# Antibody Fv variants against a recombinase

The target was a recombinase, or possibly one domain of it, and the site was a patch of helices and adjoining loops.

Target sequence: MKGAPVTKAQQAYWSLLCDHVGCIACRADDRLNNWCSVHHIEGRTKPDAHWLVLPLCAPHHQGTGGNVIAVHINKFRFEQRYGAQLELLRQCAEILAAKGFVLPDPVPGILASLPDTRGVTRCEL

Starting Fv: VH: QVQLVQSGAEVKKPGASVKVSCKASGYTSTSDAYHWVRQAPGQGLEWMGRIGHRPGGNKYAPRLQDRVTMTRDTSTSTVYMELSSLRSEDTAVYYCARNDFINPNPFDYWGQGTTVTVSS VL: DVVMTQSPLSLPVTLGQPASISCKSSQSLLHQDGNNLLNWFQQRPGQSPRRLIYEASKRASGVPDRFSGSGSGTDFTLKISRVEAEDVGVYYCMQSLQEPRTFGQGTRLEIK

In silico complex, binder last:
């Protein structure tokens, strides 16, 4: 089964991720790196495939660097180091929302279907 | 607005270990990173390492990596730094400092410091 | 490791006069996003460090506008337009481009 073509809304979402989130793995290492592309979490052919993406730099995406764990080289070690890919997607959405961006329509519903409460912030006065 | 409150002063003998705590309160996230920086008496600042938002996200200064461990208890919003095999040159004030995960931004808040004295 | 070199190490200043502190790095601090990842901290006597400037020139919240940062690449400057008594302390630059994070030696600012 072939995947659906990428829509203009999906392309705009990808740009939003790369421009304003940057590599989500570098961000976990306290670095802001906007030189990234999207990585499809579950490939290109499933429903919602083009919404289930992560912004990753080439070393974290494809493994062009020696000292980082790339998702395409070792998915298990990548997830041990950085967290589950669907949790990383939720973090990307949290960053965009915190920066004042409105998520495209399908994304909030997709996130709501994920089993997750991580990232809750306690406020203590 | 964020506040970082550290545990109290410690006096240790050479060869012992010390564990310093840093409790975060206010507008924080479990994804924020915490760094440890120390300052020997009359000296400048030395970065010791950091703990990121999850296990395995730690990085330590090469000079200290054999002796330092940083851990996190997200249920209490507390991070810990443990330094083992203490030497007299480890006498210093130990600070925790925060990196905001949303806008990676170094050391926007600092703890009050914890004095560790290592003497015979 | 990126070596950070501050000058002067001791800076006596007359109250109300300007002050300028230099920080030089052993390599460029320019990030690929166009920001210079150089930070300035103030440590008043007996206190924790406090962030003044990030990304070379951006003032942190609550920092008076008499503090300004400038520079790019390897050369950076912190300026205080009119030194006040409360500005006494040690000033540190720090690079946040890579780990280990590294600091300058510190500049002790004192009132003459």
């Amino acid at each position: 089964m072939k995947g659906a073509p990428v829509t203009k809304a999906q392309q705009a979402y990808w740009s939003l991720l790369c421009d304003h989130v940057g590599c989500i793995a570098c961000r976990a290492d306290d670095r802001l790196n906007n030189w990234c592309s999207v990585h499809h979490i579950e490939g290109r052919t499933k429903p919602d495939a083009h919404w289930l993406v992560l912004p990753l730099c080439a070393p974290h995406h494809q493994g062009t660097g020696g000292n980082v764990i790339a998702v395409h080289i070792n998915k298990f070690r990548f997830e041990q180091r950085y967290g589950a890919q669907l949790e990383l997607l939720r973090q990307c959405a949290e960053i965009l929302a915190a920066k004042g961006f409105v998520l495209p329509d399908p994304v909030p519903g997709i996130l709501a279907s994920l089993p997750d409460t991580r990232g809750v912030t306690r406020c203590e006065l | 607005q964020v506040q970082l409150v550290q545990s109290g002063a410690e006096v240790k003998k050479p060869g012992a270990s010390v564990k310093v705590s840093c409790k975060a309160s206010g507008y924080t996230s479990t994804s924020d990173a915490y760094h440890w920086v120390r300052q020997a008496p009359g000296q400048g600042l030395e970065w010791m390492g950091r703990i990121g938002h999850r296990p395995g996200g730690n990085k330590y200064a090469p000079r200290l990596q054999d002796r330092v461990t940083m851990t996190r208890d997200t249920s209490t919003s507390t991070v810990y730094m443990e330094l083992s095999s203490l030497r007299s040159e480890d006498t210093a004030v130990y600070y925790c400092a925060r990196n905001d995960f949303i806008n990676p931004n170094p050391f926007d808040y600092w703890g009050q410091g914890t004095t560790v004295t290592v003497s015979s | 490791d990126v070596v950070m070199t501050q000058s002067p190490l001791s800076l006596p200043v007359t109250l109300g006069q300007p002050a300028s502190i230099s920080c030089k790095s052993s390599q460029s601090l320019l990030h690929q996003d166009g920001n210079n990842l150089l930070n300035w901290f103030q440590q008043r006597p007996g206190q924790s460090p406090r962030r003044l400037i990030y990304e070379a020139s951006k003032r942190a919240s609550g920092v008076p506008d008499r503090f300004s940062g400038s520079g790019s690449g390897t050369d950076f400057t912190l300026k205080i337009s009119r030194v006040e008594a409360e500005d006494v302390g040690v000033y540190y630059c720090m690079q946040s481009l890579q780990e280990p994070r590294t600091f300058g030696q510190g500049t002790r600012l004192e009132i003459k």

The site included target residues I24 to D30, a stretch around R81 and Y82, and a helical face bearing Q91, I95 and A98. Binder residues carry H: for the heavy chain or L: for the light chain, numbered sequentially along each, while target residues have no prefix. All structures and binding outcomes were computational predictions, and none was measured.

## Trial 1

The starting design was the baseline for H:I102W + L:Q32L. H:I102, in CDR-H3, lay against I95 and A98 and hydrogen-bonded to R27 through its backbone. L:Q32, in CDR-L1, had no steady contact.

The variant scored far below the baseline and was dropped. It could not be placed reliably on the target. Tryptophan may have been too bulky for the helical face, although the two replacements were not separated.

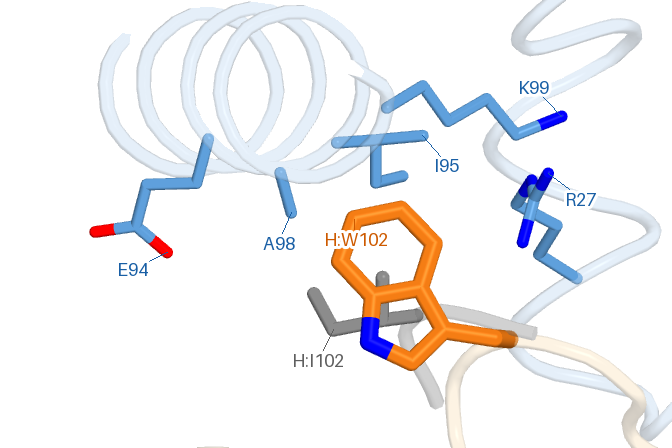
H:I102W near R27, I95 and A98, with the old side chain in gray, the new one in orange and target residues in blue. Here and below, any dashes link polar atoms that lie close in one sampled model; the text counts only contacts that most of the models share.

## Trial 2

H:Y27H + H:G57Q changed positions in CDR-H1 and CDR-H2, neither of which consistently touched the target.

Predicted binding was essentially unchanged, and the baseline stayed. H:Q57 reached A28, while H:H27 remained out of contact. The pose shifted, bringing H:R50 against D30 and the D29 backbone, and L:H31 against L32. These added contacts gave no evident advantage.

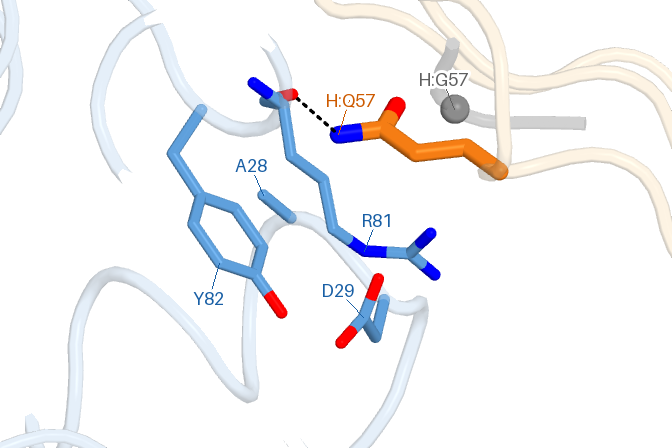
H:G57Q with target residues A28, D29, R81 and Y82.

## Trial 3

Next came H:R54Q + L:L97Q. H:R54, in CDR-H2, rested on Y82 and G83 and hydrogen-bonded to the Y82 backbone. L:L97, in CDR-L3, made no lasting contact.

The pair ranked about level with the baseline and was not kept. H:Q54 retained only the packing against Y82, suggesting that arginine's other contacts were dispensable in this pose.

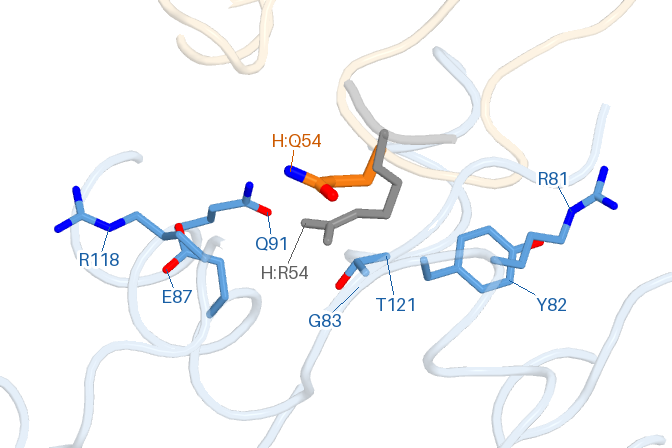
H:R54Q with target residues including R81, Y82 and G83.

## Trial 4

H:G57L was tried alone, replacing the CDR-H2 glycine that had no stable contact.

The modelled interaction became much stronger, and this variant became the baseline. H:L57 nestled against A28, R81 and Y82, the pose shifted, and H:I102 also reached K99. Leucine probably suited the nonpolar surface offered by the alanine methyl, the tyrosine ring and the arginine's aliphatic stem. The more polar glutamine of trial 2 had touched only A28.

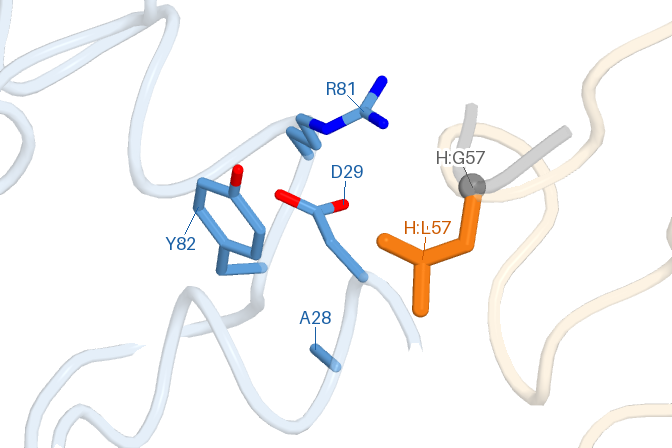
H:G57L beside A28, D29, R81 and Y82 of the target.

## Trial 5

H:S31Y + H:I102L altered two residues facing the same helix. H:S31, in CDR-H1, only grazed Q91. H:I102 contacted I95, A98 and K99 and made its backbone bond to R27.

This variant ranked better, and both replacements were carried forward. H:Y31 hydrogen-bonded to E87 and lay against Q91, which H:F101 no longer packed against. H:L102 preserved the isoleucine's contacts. Tyrosine's longer reach was a plausible source of the gain, but neither replacement was tested alone.

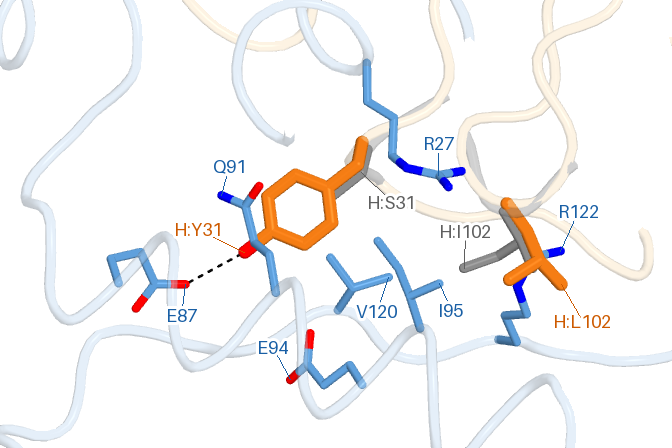
H:S31Y + H:I102L with target residues including R27, E87, Q91 and I95.

## Trial 6

The next pair was H:R54L + H:N99D. H:R54 now hydrogen-bonded to the backbones of Q80 and R81 and touched Y82 and G83. H:N99, in CDR-H3, sat against D30.

Predicted binding was greatly reduced, so the baseline was retained. H:L54 kept only the Y82 contact, H:D99 put a negative charge beside D30, and H:H53 lost contact with A28. Repulsion between the carboxylates and the loss of backbone hydrogen bonds could both have contributed.

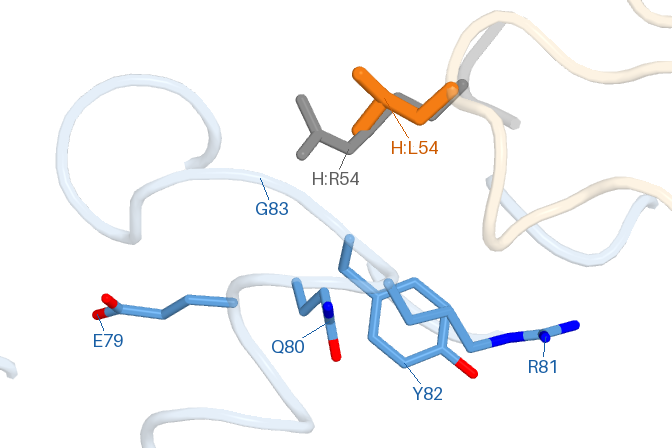
H:R54L alongside the target stretch from E79 to G83.

## Trial 7

H:D32W + H:P104I introduced two hydrophobic side chains. H:D32, in CDR-H1, had no regular target partner, whereas H:P104, in CDR-H3, leaned on R27 and L32.

The variant ranked far worse and was set aside. No dependable pose emerged, so contacts could not explain the result. A bulky tryptophan or a β-branched isoleucine in place of proline might have disturbed the loops.

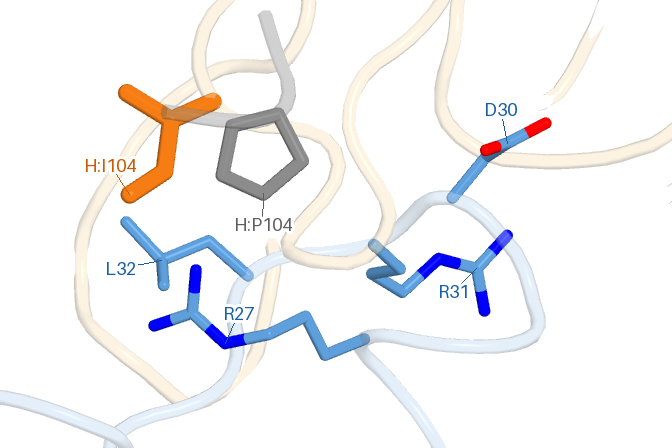
H:P104I laid onto the baseline's pose, with R27, D30, R31 and L32.

## Trial 8

In H:T30I + H:N103D, the CDR-H1 threonine had no steady contact, and the CDR-H3 asparagine only brushed R27 and K99.

The modelled interaction stayed about as strong, and neither replacement was adopted. H:I30 remained clear of the target, and H:D103 had just a glancing contact with R27. The new carboxylate formed no salt bridge, probably because it lay at the margin of the interface.

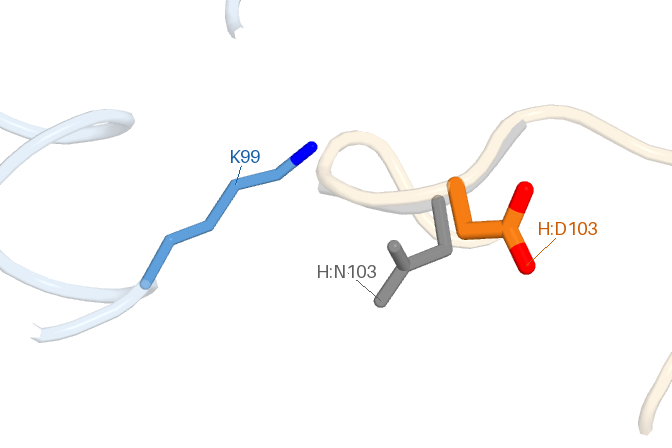
H:N103D near target residue K99.

## Trial 9

L:Q32S shortened a CDR-L1 side chain that, in this baseline, lightly touched W35.

It scored level with the baseline, which stood. L:S32 made faint contacts with N33 and W35. Either polar residue appeared acceptable at this edge of the site.

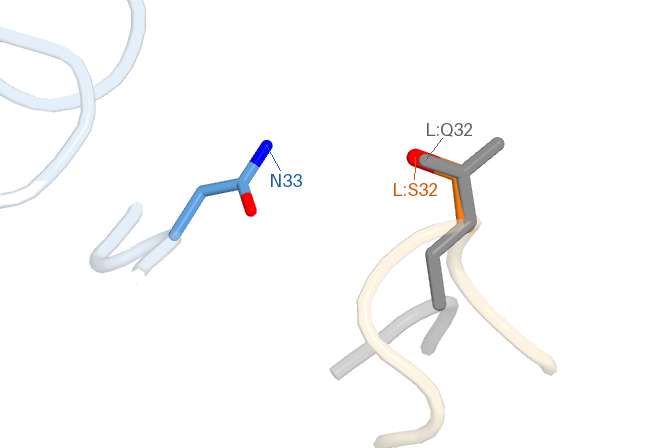
L:Q32S near target residue N33.

## Trial 10

H:N99K put a positive charge in place of the CDR-H3 asparagine that lay against D30.

The modelled interaction became much weaker, and asparagine was kept. H:K99 did form a salt bridge with D30 and a hydrogen bond to the R27 backbone, and L:R101 also paired with D30. However, the pose shifted, H:R50 lost its packing and salt bridge with D29, and H:H53 left A28. Accommodating the longer side chain may have cost more than the charge pairing returned.

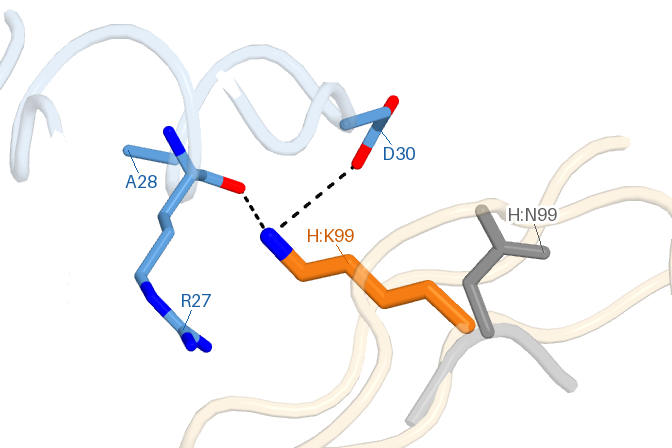
H:N99K with R27, A28 and D30 of the target.

## Trial 11

L:L37F enlarged a CDR-L1 residue that only skimmed R31.

The ranking hardly moved, and leucine stayed. L:F37 packed more fully against R31, H:R50 gained a hydrogen bond to the D29 backbone, and L:E99 was no longer close to the like-charged D30. These changes looked favorable but were apparently too minor to matter.

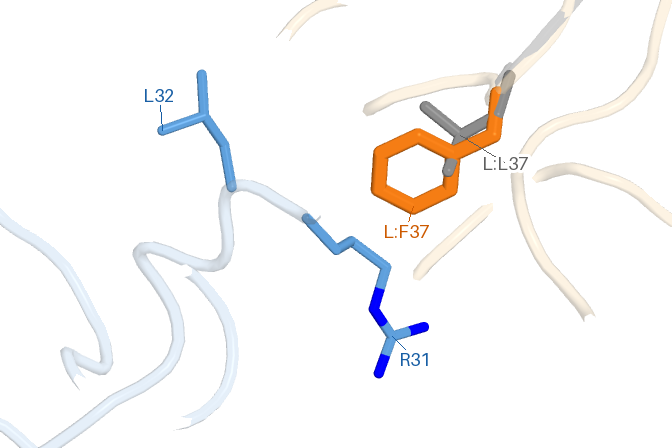
L:L37F beside target residues R31 and L32.

## Trial 12

H:S29W + H:D100K changed one residue in CDR-H1 and one in CDR-H3, both without persistent target contacts.

The pair scored far below the baseline and was discarded. H:W29 reached E94 and I95, H:K100 found no partner, and D30 gained a hydrogen bond from H:N99 and a salt bridge from L:R101. The contacts did not explain the drop. The charge reversal or the added bulk may have strained a loop.

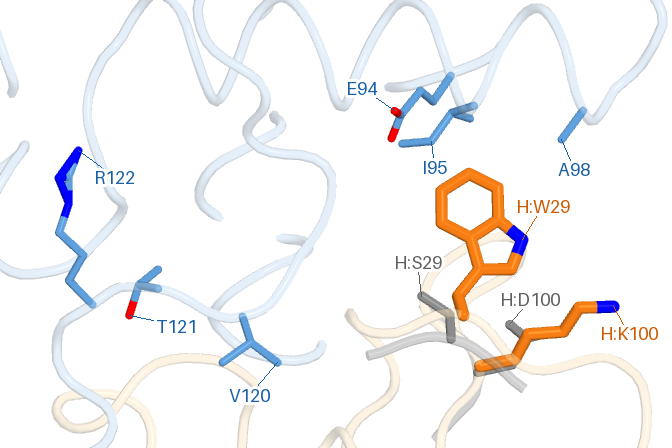
H:S29W + H:D100K with target residues including E94, I95, A98 and R122.

## Trial 13

H:T28I + H:D100I again altered CDR-H1 and CDR-H3 residues that did not steadily engage the target.

Predicted binding was sharply reduced, leaving the baseline in place. Neither isoleucine made a stable contact. H:F101 regained Q91, but H:R50 lost its packing on D29 and its salt bridge with D30. Together with trial 12, this suggested that H:D100 supported the shape of CDR-H3, although it was never replaced alone.

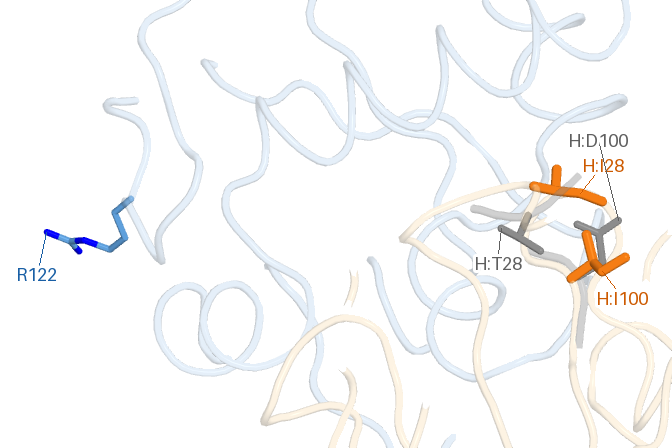
H:T28I + H:D100I with target residue R122.

## Trial 14

H:F101Y + L:H31D changed both chains. H:F101, in CDR-H3, lay against R27 and I95 and bonded to R27 through its backbone. L:H31, in CDR-L1, touched R31 and N33.

The variant ranked about the same and was not taken forward. H:Y101 kept the R27 contacts and traded I95 packing for a hydrogen bond to Q91, while L:D31 merely grazed L32. H:R50 lost its salt bridges with D29 and D30 but bonded to the D29 backbone. New hydrogen bonds also joined H:N99 to D30 and L:D33 to the N34 backbone. Gains and losses may have cancelled.

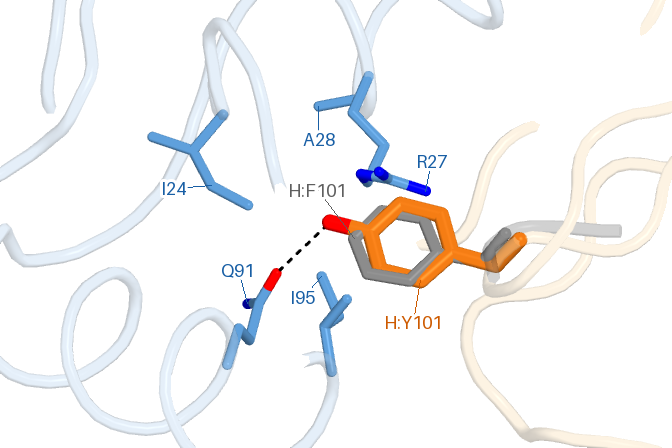
H:F101Y among I24, R27, A28, Q91 and I95.

## Trial 15

H:R54N + H:P104F revisited two positions. H:R54 bonded to the Q80 and R81 backbones and rested on Y82 and G83, while H:P104 contacted R27 and L32.

Predicted binding was improved, and the variant became the baseline. H:N54 kept the backbone hydrogen bonds with a shorter, neutral side chain, and H:F104 spread across R27, D30, R31 and L32. H:Y31 added packing and a hydrogen bond with E94, H:H53 exchanged A28 packing for a hydrogen bond to Q91, and H:R50 lost its D29 contacts. Broader coverage by the ring and less positive charge near R81 were both plausible reasons, and their contributions could not be separated.

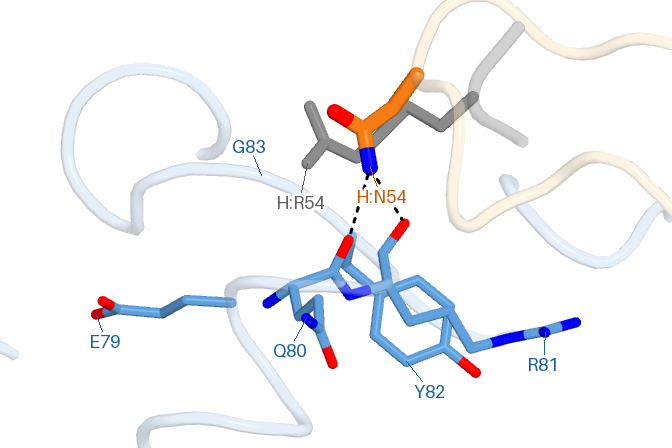
H:R54N alongside E79, Q80, R81, Y82 and G83.

## The best design

The best design carried H:S31Y + H:R54N + H:G57L + H:I102L + H:P104F. It ranked far better than the start, and its interface was predicted with confidence.

Final Fv: VH: QVQLVQSGAEVKKPGASVKVSCKASGYTSTYDAYHWVRQAPGQGLEWMGRIGHNPGLNKYAPRLQDRVTMTRDTSTSTVYMELSSLRSEDTAVYYCARNDFLNFNPFDYWGQGTTVTVSS VL: DVVMTQSPLSLPVTLGQPASISCKSSQSLLHQDGNNLLNWFQQRPGQSPRRLIYEASKRASGVPDRFSGSGSGTDFTLKISRVEAEDVGVYYCMQSLQEPRTFGQGTRLEIK

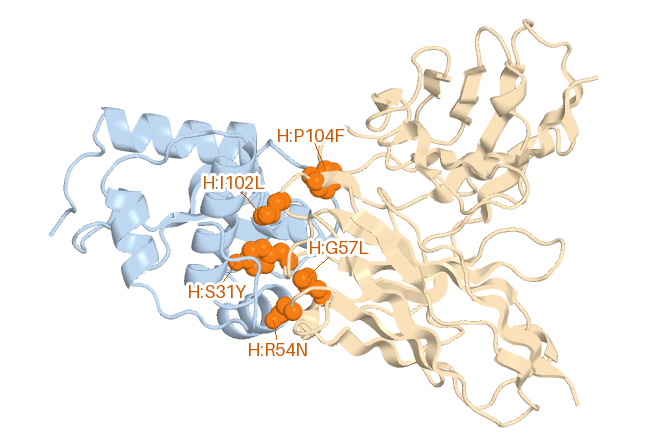
The final complex, with the target in pale blue, the binder in pale orange and side chains that differ from the start as orange spheres.

## What the target wanted from a binder

The predictions favored an interface carried mainly by the heavy chain. The clearest preference was for leucine at H:57, against A28, R81 and Y82. In CDR-H3, aromatic H:F101 and aliphatic H:L102 covered I95 while their backbones bonded to R27. Paired replacements also supported tyrosine at H:31 for E87, Q91 and E94, a hydrogen-bond donor at H:54 for the Q80 and R81 backbones, and phenylalanine at H:104 for R27 and the D30 to L32 loop.

Around D30, the favored arrangement was a small neutral amide at H:99, with positive charge supplied by H:R50 and L:R101. The light-chain changes that kept a reliable pose made little difference.

The predictions argued against lysine at H:99, despite its salt bridge. With less certainty, because the replacements came in pairs, they also disfavored aspartate at H:99, leucine at H:54, tryptophan at H:102, isoleucine at H:104 and the loss of H:D100.